# Designing a minibinder against a Microbacterium siderophore-interacting protein

The target is a siderophore-interacting protein from Microbacterium, or possibly one domain of it.

Target sequence: MVNEIQSRGVGARARRESRGLGHVYLLTADETSIAELEAALQALPYCARGRVFVEVDSAADISRIDVPTRMTVTWLTRGTRSGAPGTGAACANGEAVSRAVKAWSDEMLYSSTDTPHIWLCGHYRGVSAVHEHLVAELGVDPERIVTPALYGLKS

Its site includes the helix residues Tyr124, Arg125, Ser128, His131, Glu132, Ala136, Leu150 and Tyr151, along with Asn93, His123 and Gly152 through Ser155 in loops.

The starting binder has 63 residues and meets this site mainly through its helix, its third strand and the loop between them.

Starting sequence: NKNYDFSAVVIPDPNSPDGKGLLVKVIIYDKKTGTTKEIIMPFEPDDTPEEHLDVYRRHYARQ

Predicted starting complex, target first:
């Protein structure tokens, strides 16, 4: 009885920590920022969970990126995706990643009690669109969002 | 925006290895304080400066 209660409390907390419960990670990049992305990934705890989105021109640019076991890398190709509605064009730089992240974050971050850890790199269009969606639509604390300093998106 | 004026200019990148690189300079004038902020970043041939301006218009509207 006593051992069972103590064991449950310890085991449940350890399982939460080993599964990364209470925290969710989102990282974005494109082909120009894969090295920066890999450096950011090495700083994550082994138990990190969430999603990495990498936008590239085509499948030929897809490579292997090592991530924590509970994270998934989603590759987005511009050359095979539709651009802005009514244009008939392929995606511009940053367009595919912004659409994918908006959809994912609406599902995974809206009304979530998890602490978000967000690292955005890649083309200005994608970074700015995702940043705006997270802050303005989902109410994510801007202090939780890392962006390239040269884009001037800090308040 | 009531509190800010925005403009952009595309300029040559003086550090471009092939001499063909471009930068966009976004100029943000704070009407309340009379100060200017400049944001300078690489500019791709297929980008438009109006798109950059619209981002900062929306960003500063939320301030």
């Amino acid at each position: 009885m006593v051992n069972e209660i103590q064991s449950r409390g310890v085991g449940a907390r350890a399982r939460r920590e080993s599964r990364g419960l209470g925290h969710v990670y989102l990282l974005t990049a494109d082909e120009t920022s894969i090295a920066e992305l890999e450096a950011a990934l090495q700083a994550l705890p082994y138990c990190a969970r969430g999603r990495v989105f990498v936008e590239v021109d085509s499948a030929a640019d897809i490579s292997r990126i090592d991530v924590p076991t509970r994270m998934t890398v989603t590759w987005l190709t511009r050359g095979t995706r539709s651009g802005a509605p009514g244009t008939g064009a392929a995606c511009a730089n940053g367009e595919a990643v912004s659409r994918a992240v908006k959809a994912w974050s609406d599902e995974m971050l809206y009304s979530s009690t998890d602490t978000p850890h967000i690292w955005l790199c890649g083309h200005y269009r994608g970074v700015s669109a995702v940043h705006e969606h997270l802050v303005a639509e989902l109410g994510v604390d801007p202090e939780r969002i890392v962006t390239p300093a040269l884009y001037g998106l800090k308040s | 925006n009531k509190n800010y004026d925005f403009s952009a200019v595309v300029i040559p990148d003086p550090n471009s290895p092939d001499g063909k690189g471009l930068l966009v300079k976004v100029i943000i004038y704070d009407k309340k304080t009379g100060t200017t902020k400049e944001i300078i970043m690489p500019f791709e041939p297929d980008d438009t400066p109006e798109e950059h301006l619209d981002v900062y218009r929306r960003h500063y509207a939320r301030q």

All structures and outcomes here are model predictions, so experiments could tell a different story. Each mutant is built from, and compared with, the best design so far, called the incumbent.

## Mutant 1

The binder's swaps are Lys37 to Tyr and Asp47 to Thr. Lys37 only grazes the target's Gly152 and Lys154, while Asp47 forms a salt bridge with its Arg125. The mutant ranks far worse, with no reliable docked structure. Losing the charge pair is a plausible cause.

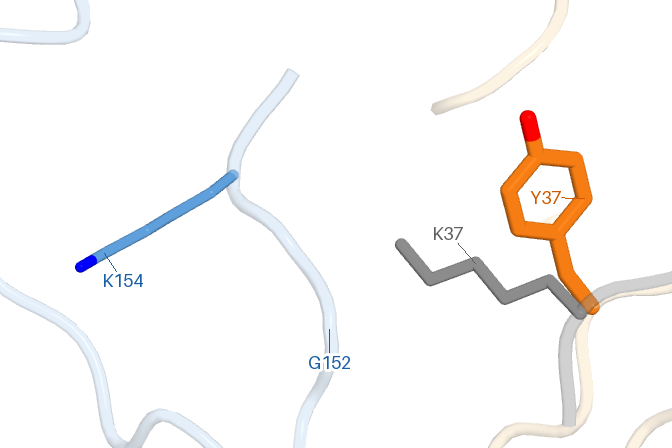
Lys37 to Tyr, overlaid on the incumbent near Gly152 and Lys154, with the old side chain gray, the new one orange and target residues blue. Throughout, dashed lines are the polar contacts of just the one model drawn; a bond that most other predictions lack is treated as absent in the text.

## Mutant 2

The binder's helix takes His52 to Gln and Arg62 to Asn. His52 rests against the target's Tyr124; Arg62 pairs with Glu132 and lies against Ala136. The ranking drops sharply, and the binder's placement becomes uncertain. Gln lacks a ring and Asn is short and neutral, so either contact could suffer.

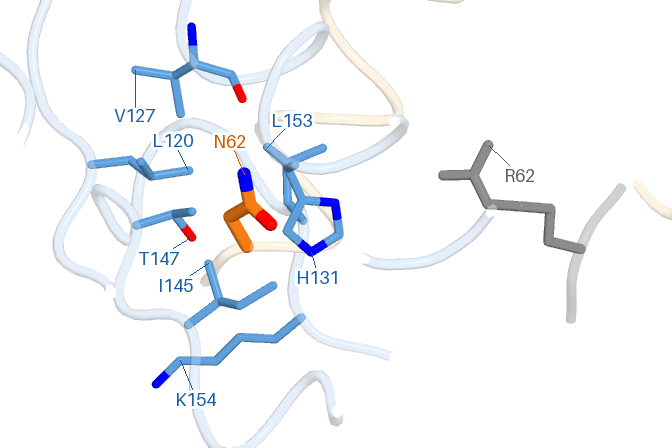
Arg62 to Asn, overlaid on the incumbent, with target residues including His131, Leu153 and Lys154.

## Mutant 3

Asp47 to Asn neutralizes the binder's partner for target Arg125. Tyr56 to Leu replaces a ring that touches the target's Tyr124 and hydrogen-bonds to its Tyr151 backbone. This mutant ranks much lower and has no dependable pose. Leu has no hydroxyl and Asn cannot form a salt bridge, and both losses may count.

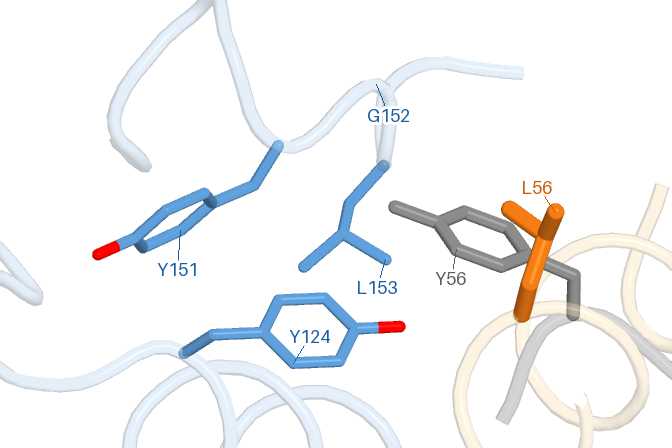
Tyr56 to Leu, overlaid on the incumbent near target Tyr124 and Tyr151.

## Mutant 4

Val9 to Glu falls in the binder's first strand and Arg57 to Lys in its helix. Neither old residue holds a steady target contact. The mutant ranks better and becomes the incumbent, carrying both swaps forward.

The new side chains also stay off the target. Elsewhere, binder Gln63 settles against target Ser155, and Glu51 stops packing on Arg125. These small shifts do not clearly explain the gain.

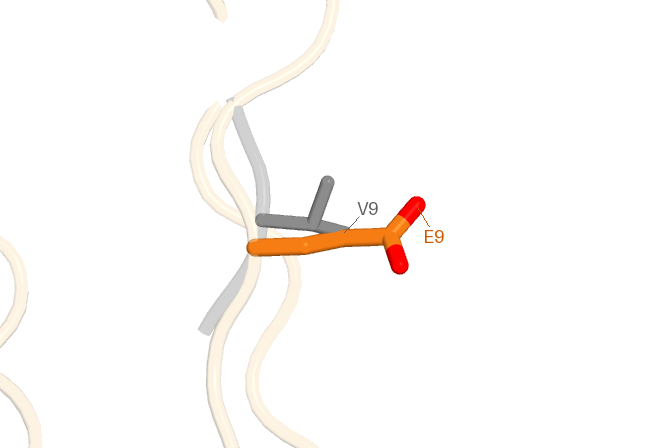
Val9 to Glu, with no target residue near enough to draw.

## Mutant 5

The binder receives Tyr56 to Ile, Arg62 to His and Gln63 to Tyr. The old residues bond with the target's Tyr151 backbone, Glu132 and Ser155, respectively. The result ranks far lower, without a credible complex. With several polar links disturbed together, no single swap can be blamed.

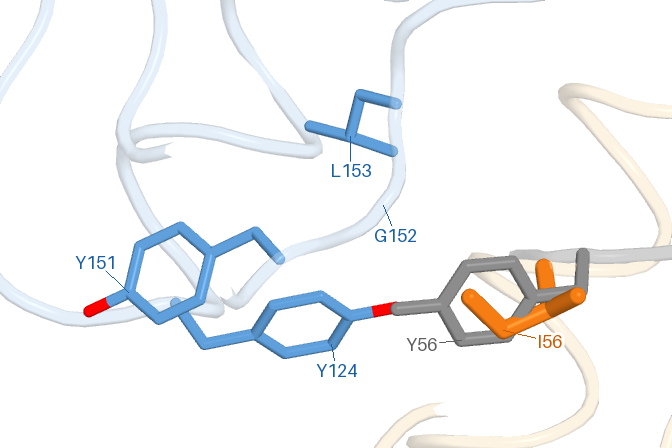
Tyr56 to Ile, overlaid on the incumbent near target Tyr124 and Tyr151.

## Mutant 6

Pro42 to Leu changes a binder strand residue that brushes target Leu150, and Arg62 to Leu changes the one bridging to Glu132. The mutant ranks much worse and finds no settled position. Leu cannot pair with an acid, and removing proline may also loosen the strand.

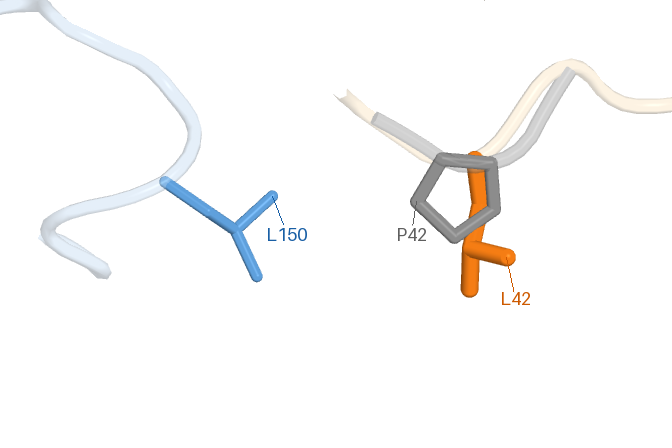
Pro42 to Leu, overlaid on the incumbent beside target Leu150.

## Mutant 7

The swaps are Lys37 to Leu, Arg62 to Tyr and Gln63 to Asn. Binder Lys37 skims the target's Gly152 and Lys154, Arg62 meets Glu132 and Ala136, and Gln63 bonds to Ser155. The ranking is essentially unchanged, so the incumbent stays.

Tyr62 lies along the target's His131, Glu132, Val135 and Ala136, hydrogen-bonding to His131 and the Glu132 backbone. Leu37 makes no lasting contact and Asn63 only faint ones, while other contacts reshuffle. The ring's broad footprint may offset the lost salt bridge.

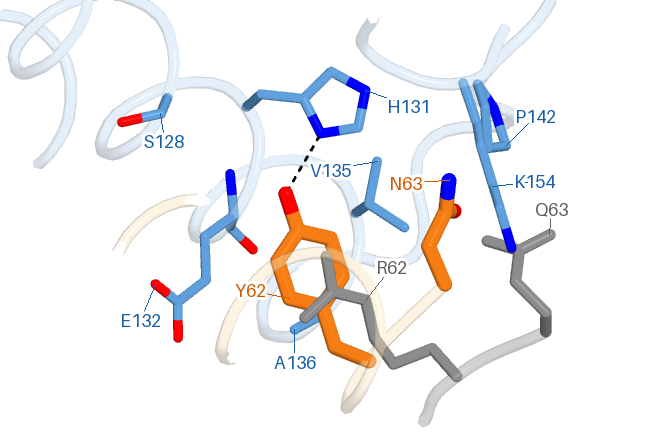
Arg62 to Tyr and Gln63 to Asn, with target residues including His131, Glu132, Val135 and Ala136.

## Mutant 8

This binder combines Pro42 to Glu, Tyr56 to Arg and Arg58 to Glu. Pro42 sits lightly by target Leu150, Tyr56 engages Tyr124 and Tyr151, and Arg58 forms a salt bridge with Glu132. It ranks far worse, with no trustworthy pose. Glu58 would probably repel Glu132, on top of the loss of the Tyr56 ring.

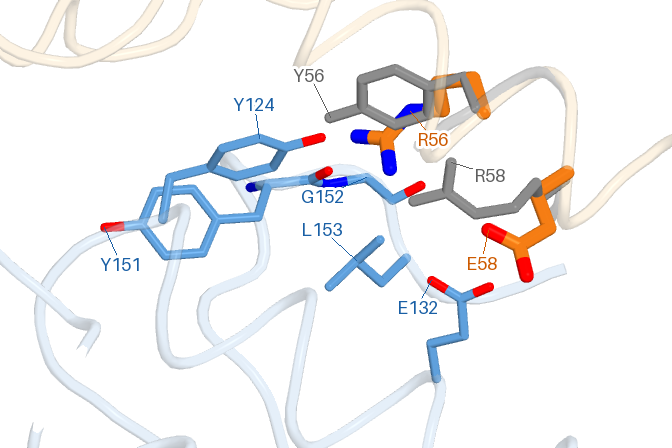
Tyr56 to Arg and Arg58 to Glu, overlaid on the incumbent near target Tyr124, Glu132 and Tyr151.

## Mutant 9

Asp47 to Ala and Arg58 to Glu alter the binder's partners for target Arg125 and Glu132. The ranking falls steeply, and docking is unresolved. One charge pair is removed and the other becomes a likely repulsion.

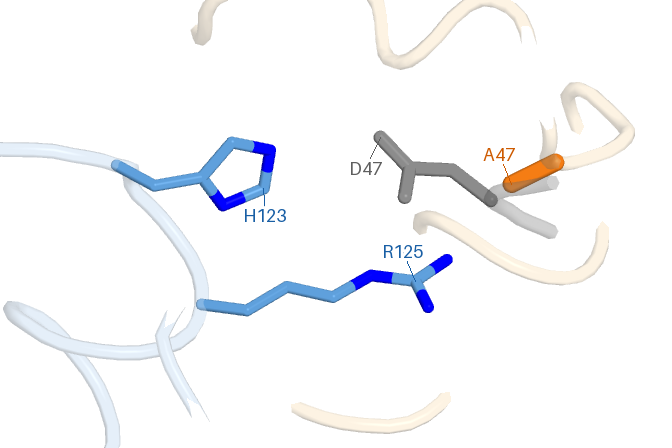
Asp47 to Ala, with target His123 and Arg125.

## Mutant 10

The binder's swaps are Glu44 to Arg, His52 to Tyr and Arg58 to Tyr. Glu44 is in slight contact with the target's Asn93 and His123, His52 leans on Tyr124, and Arg58 pairs with Glu132. The mutant ranks much lower and cannot be placed with confidence. Added bulk or the missing salt bridge could be responsible.

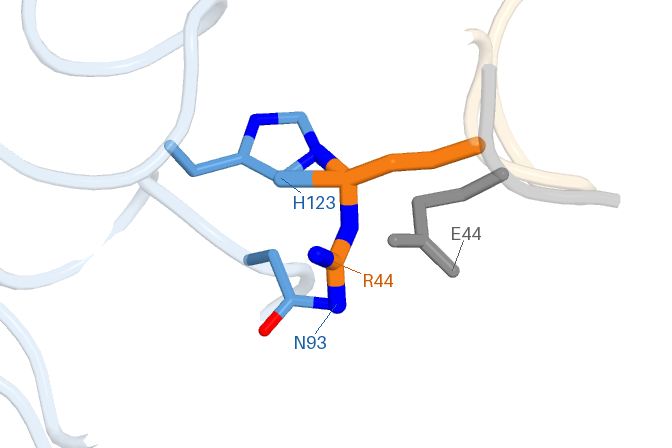
Glu44 to Arg, with target Asn93 and His123.

## Mutant 11

Ile39 to Val shortens a binder strand residue lying on target Tyr151 and Gly152. Arg62 to His replaces the residue at Glu132 and Ala136. The modelled interaction gets much weaker.

Val39 keeps its contacts, but His62 only grazes Ala136, and binder Gln63 no longer packs on Ser155. This points to position 62, where His probably lacks the charge of Arg and the reach of Tyr.

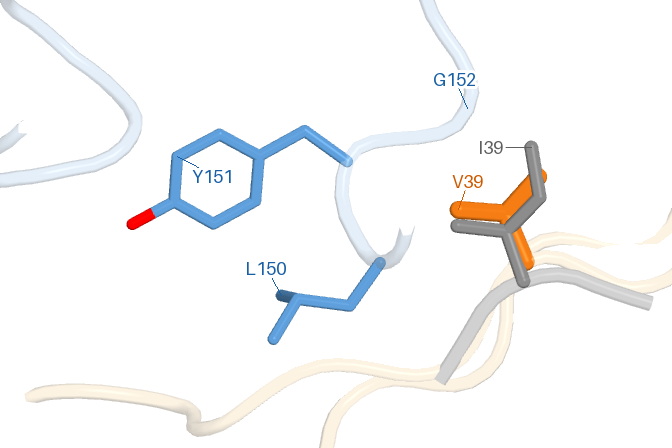
Ile39 to Val, with target Leu150, Tyr151 and Gly152.

## Mutant 12

Here the binder takes Glu44 to Arg, Tyr56 to Ala and Arg58 to Lys. Glu44 borders target Asn93 and His123, Tyr56 meets Tyr124 and Tyr151, and Arg58 holds Glu132. It ranks far worse, and no convincing complex emerges. Lys retains the charge at 58, so the gap left by Ala56 is a likelier suspect, though Arg44 may contribute.

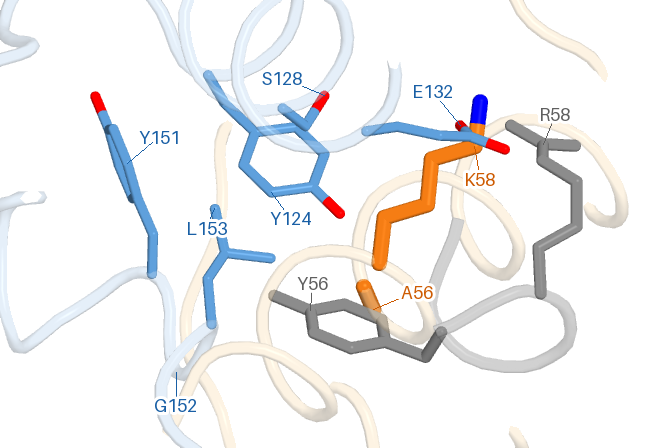
Tyr56 to Ala and Arg58 to Lys, overlaid on the incumbent near target Tyr124, Glu132 and Tyr151.

## Mutant 13

The swaps are Val26 to Ile, Glu44 to Leu and His59 to Leu. Binder Val26 has no steady target contact, Glu44 brushes Asn93 and His123, and His59 touches Leu153 and bonds to its backbone. The modelled interaction gets stronger, and all three swaps pass into the new incumbent.

Leu44 now packs against the target's Asn93 and His123, and Leu59 against Leu153 and Ser155; Ile26 stays away. Binder Glu51 regains its packing on Arg125 and His52 adds a backbone hydrogen bond with Tyr124, while Ile39 leaves Gly152. Better nonpolar packing may outweigh the lost His59 bond, but no swap is tested alone.

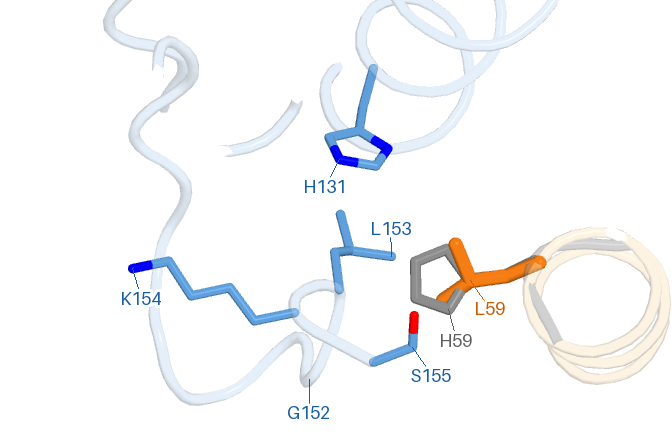
His59 to Leu, with target residues including Leu153 and Ser155.

## Mutant 14

The binder's third strand takes Gly34 to Lys and Met41 to Leu. Gly34 is off the interface, and Met41 rests on target Tyr124 and Tyr151. The mutant ranks far lower.

Leu41 keeps only Tyr124, and Lys34 makes no steady contact. Binder Ile39 regains Gly152, but Leu44 loses Asn93 and His123, and Asp47 loses a hydrogen bond to His123. Branched Leu may fit less well than flexible Met, disturbing the following loop.

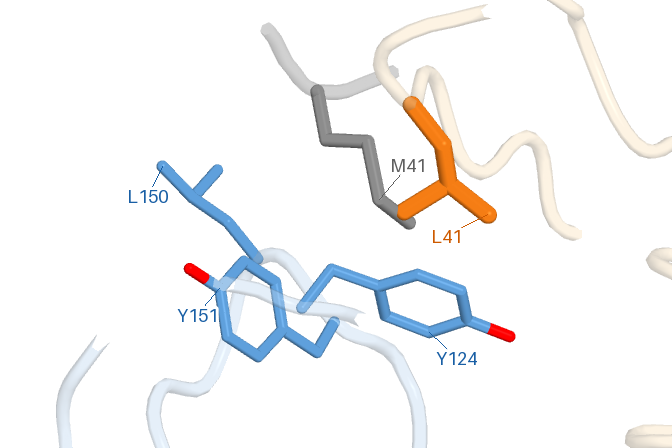
Met41 to Leu, with target Tyr124, Leu150 and Tyr151.

## Mutant 15

Met41 to Leu, at the target's Tyr124 and Tyr151, now comes with Pro49 to Leu, at a binder helix position with no steady contact. The ranking is much worse.

Leu41 touches both tyrosines, and Leu49 stays clear. However, binder Asp47 loses its bond to His123, Glu51 its packing on Arg125, and His52 its backbone bond with Tyr124. Either swap could shift the start of the helix.

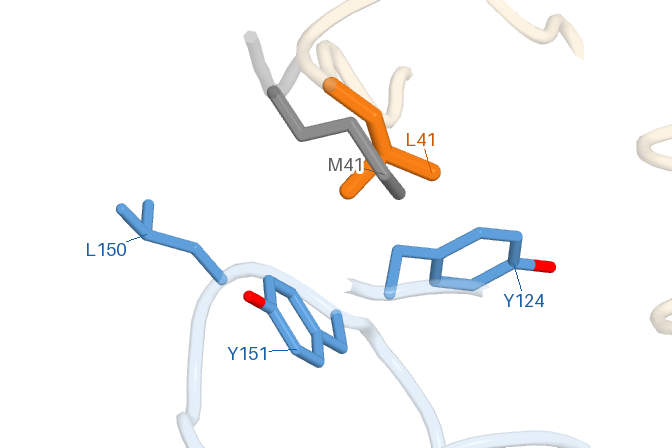
Met41 to Leu beside target Tyr124, Leu150 and Tyr151.

## Mutant 16

Arg62 to Asn and Gln63 to Asn shorten the binder's last residues, which engage target Glu132 and Ala136, and Ser155, respectively. The mutant ranks lower.

Asn62 holds no steady contact, and Asn63 just reaches Ser155. Since mutant 7 tolerates Asn63 alongside Tyr62, the short side chain at 62 is the likelier cause.

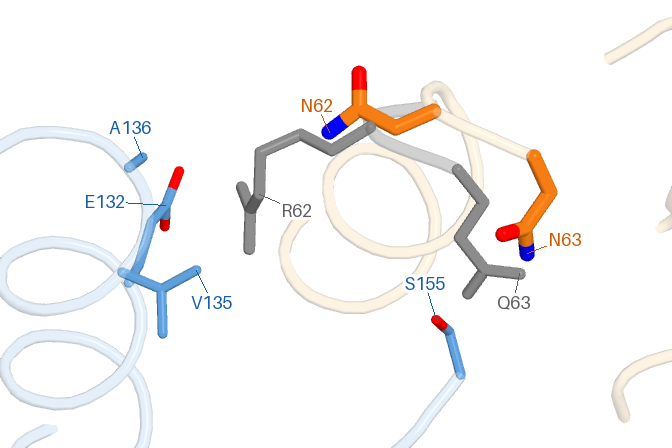
Arg62 to Asn and Gln63 to Asn, with target Glu132, Val135, Ala136 and Ser155.

## Mutant 17

The binder's swaps are Gly21 to Glu, Met41 to Leu and His52 to Phe. Gly21 lies in a loop off the interface, Met41 touches target Tyr124 and Tyr151, and His52 packs and bonds with Tyr124. The modelled interaction is far weaker.

Leu41 keeps both tyrosines and adds Leu150, Phe52 retains only the packing, and Glu21 stays clear. Binder Asp46 gains a backbone bond with Arg125, while Glu51 and Arg62 lose packing on Arg125 and Ala136. Every Leu41 mutant fares badly, suggesting a shape mismatch that the contacts alone do not explain.

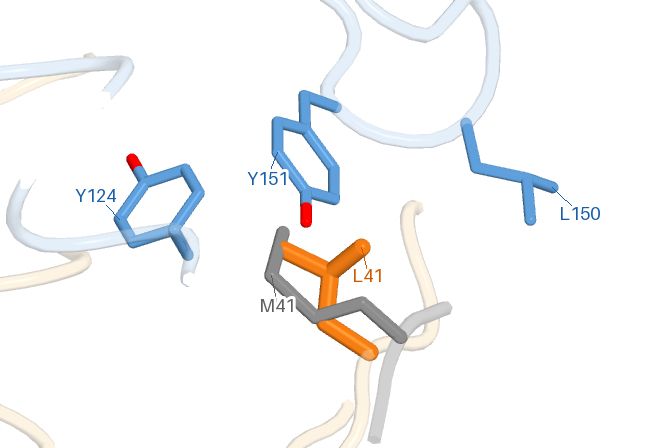
Met41 to Leu near target Tyr124, Leu150 and Tyr151.

## Mutant 18

The binder takes Leu44 to Gly, Arg58 to Gln and Gln63 to Leu. The old residues meet the target's Asn93 and His123, its Glu132, and its Ser155, respectively. The ranking falls a long way, with no reliable pose. Packing, a salt bridge and a hydrogen bond are all presumably lost.

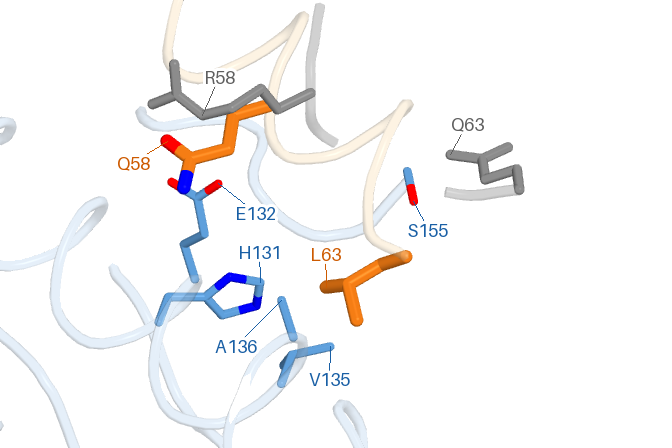
Gln63 to Leu and Arg58 to Gln, overlaid on the incumbent near target Glu132 and Ser155.

## Mutant 19

Val55 to Thr changes a binder helix residue nestled against target Tyr124 and Ser128, and Gln63 to Met changes the one bonded to Ser155. This mutant ranks far worse, and its placement is uncertain. Thr may put a hydroxyl where a methyl fits better, and Met is a poor hydrogen-bonding partner.

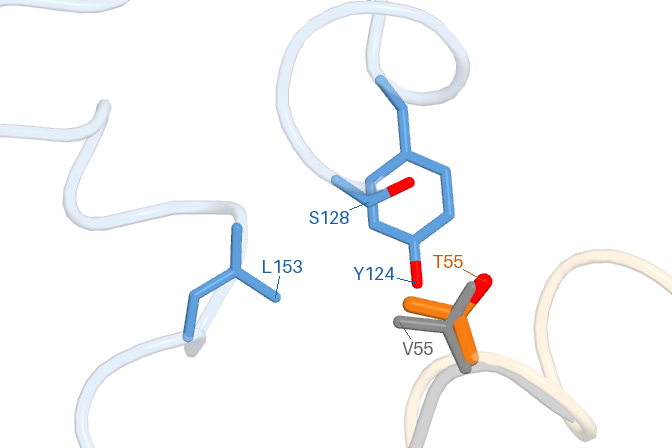
Val55 to Thr, overlaid on the incumbent near target Tyr124, Ser128 and Leu153.

## The best design

Mutant 13 is the overall best, ranking higher than the start with a confidently predicted interface. It carries Val9 to Glu, Val26 to Ile, Glu44 to Leu, Arg57 to Lys and His59 to Leu.

Final sequence: NKNYDFSAEVIPDPNSPDGKGLLVKIIIYDKKTGTTKEIIMPFLPDDTPEEHLDVYKRLYARQ

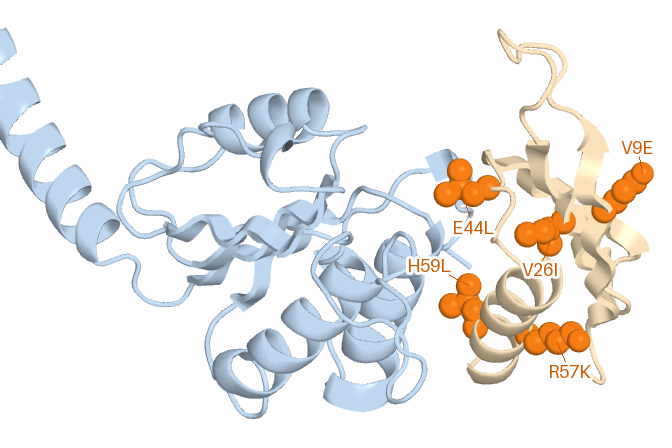
The final complex, with the target pale blue, the binder pale orange and side chains that differ from the start as orange spheres.

## What the target wants

The predictions favor close packing around the target's Tyr124 and Tyr151, supplied by binder Ile39, Met41, His52, Val55 and Tyr56, with Tyr56 also hydrogen-bonding. Complementary charges flank this patch: binder Asp47 and Glu51 face target Arg125, and Arg58 and Arg62 face Glu132. Tyr appears workable at 62, where it reaches His131.

At the edges, the favored binder has Leu44 against target Asn93 and His123, Leu59 against Leu153 and Ser155, and Gln63 bonded to Ser155.

The predictions disfavor Leu at 41, Asn, His or Leu at 62, and replacing Asp47, His52, Tyr56 or Arg58. Because every mutant combines swaps, each of these preferences remains an inference.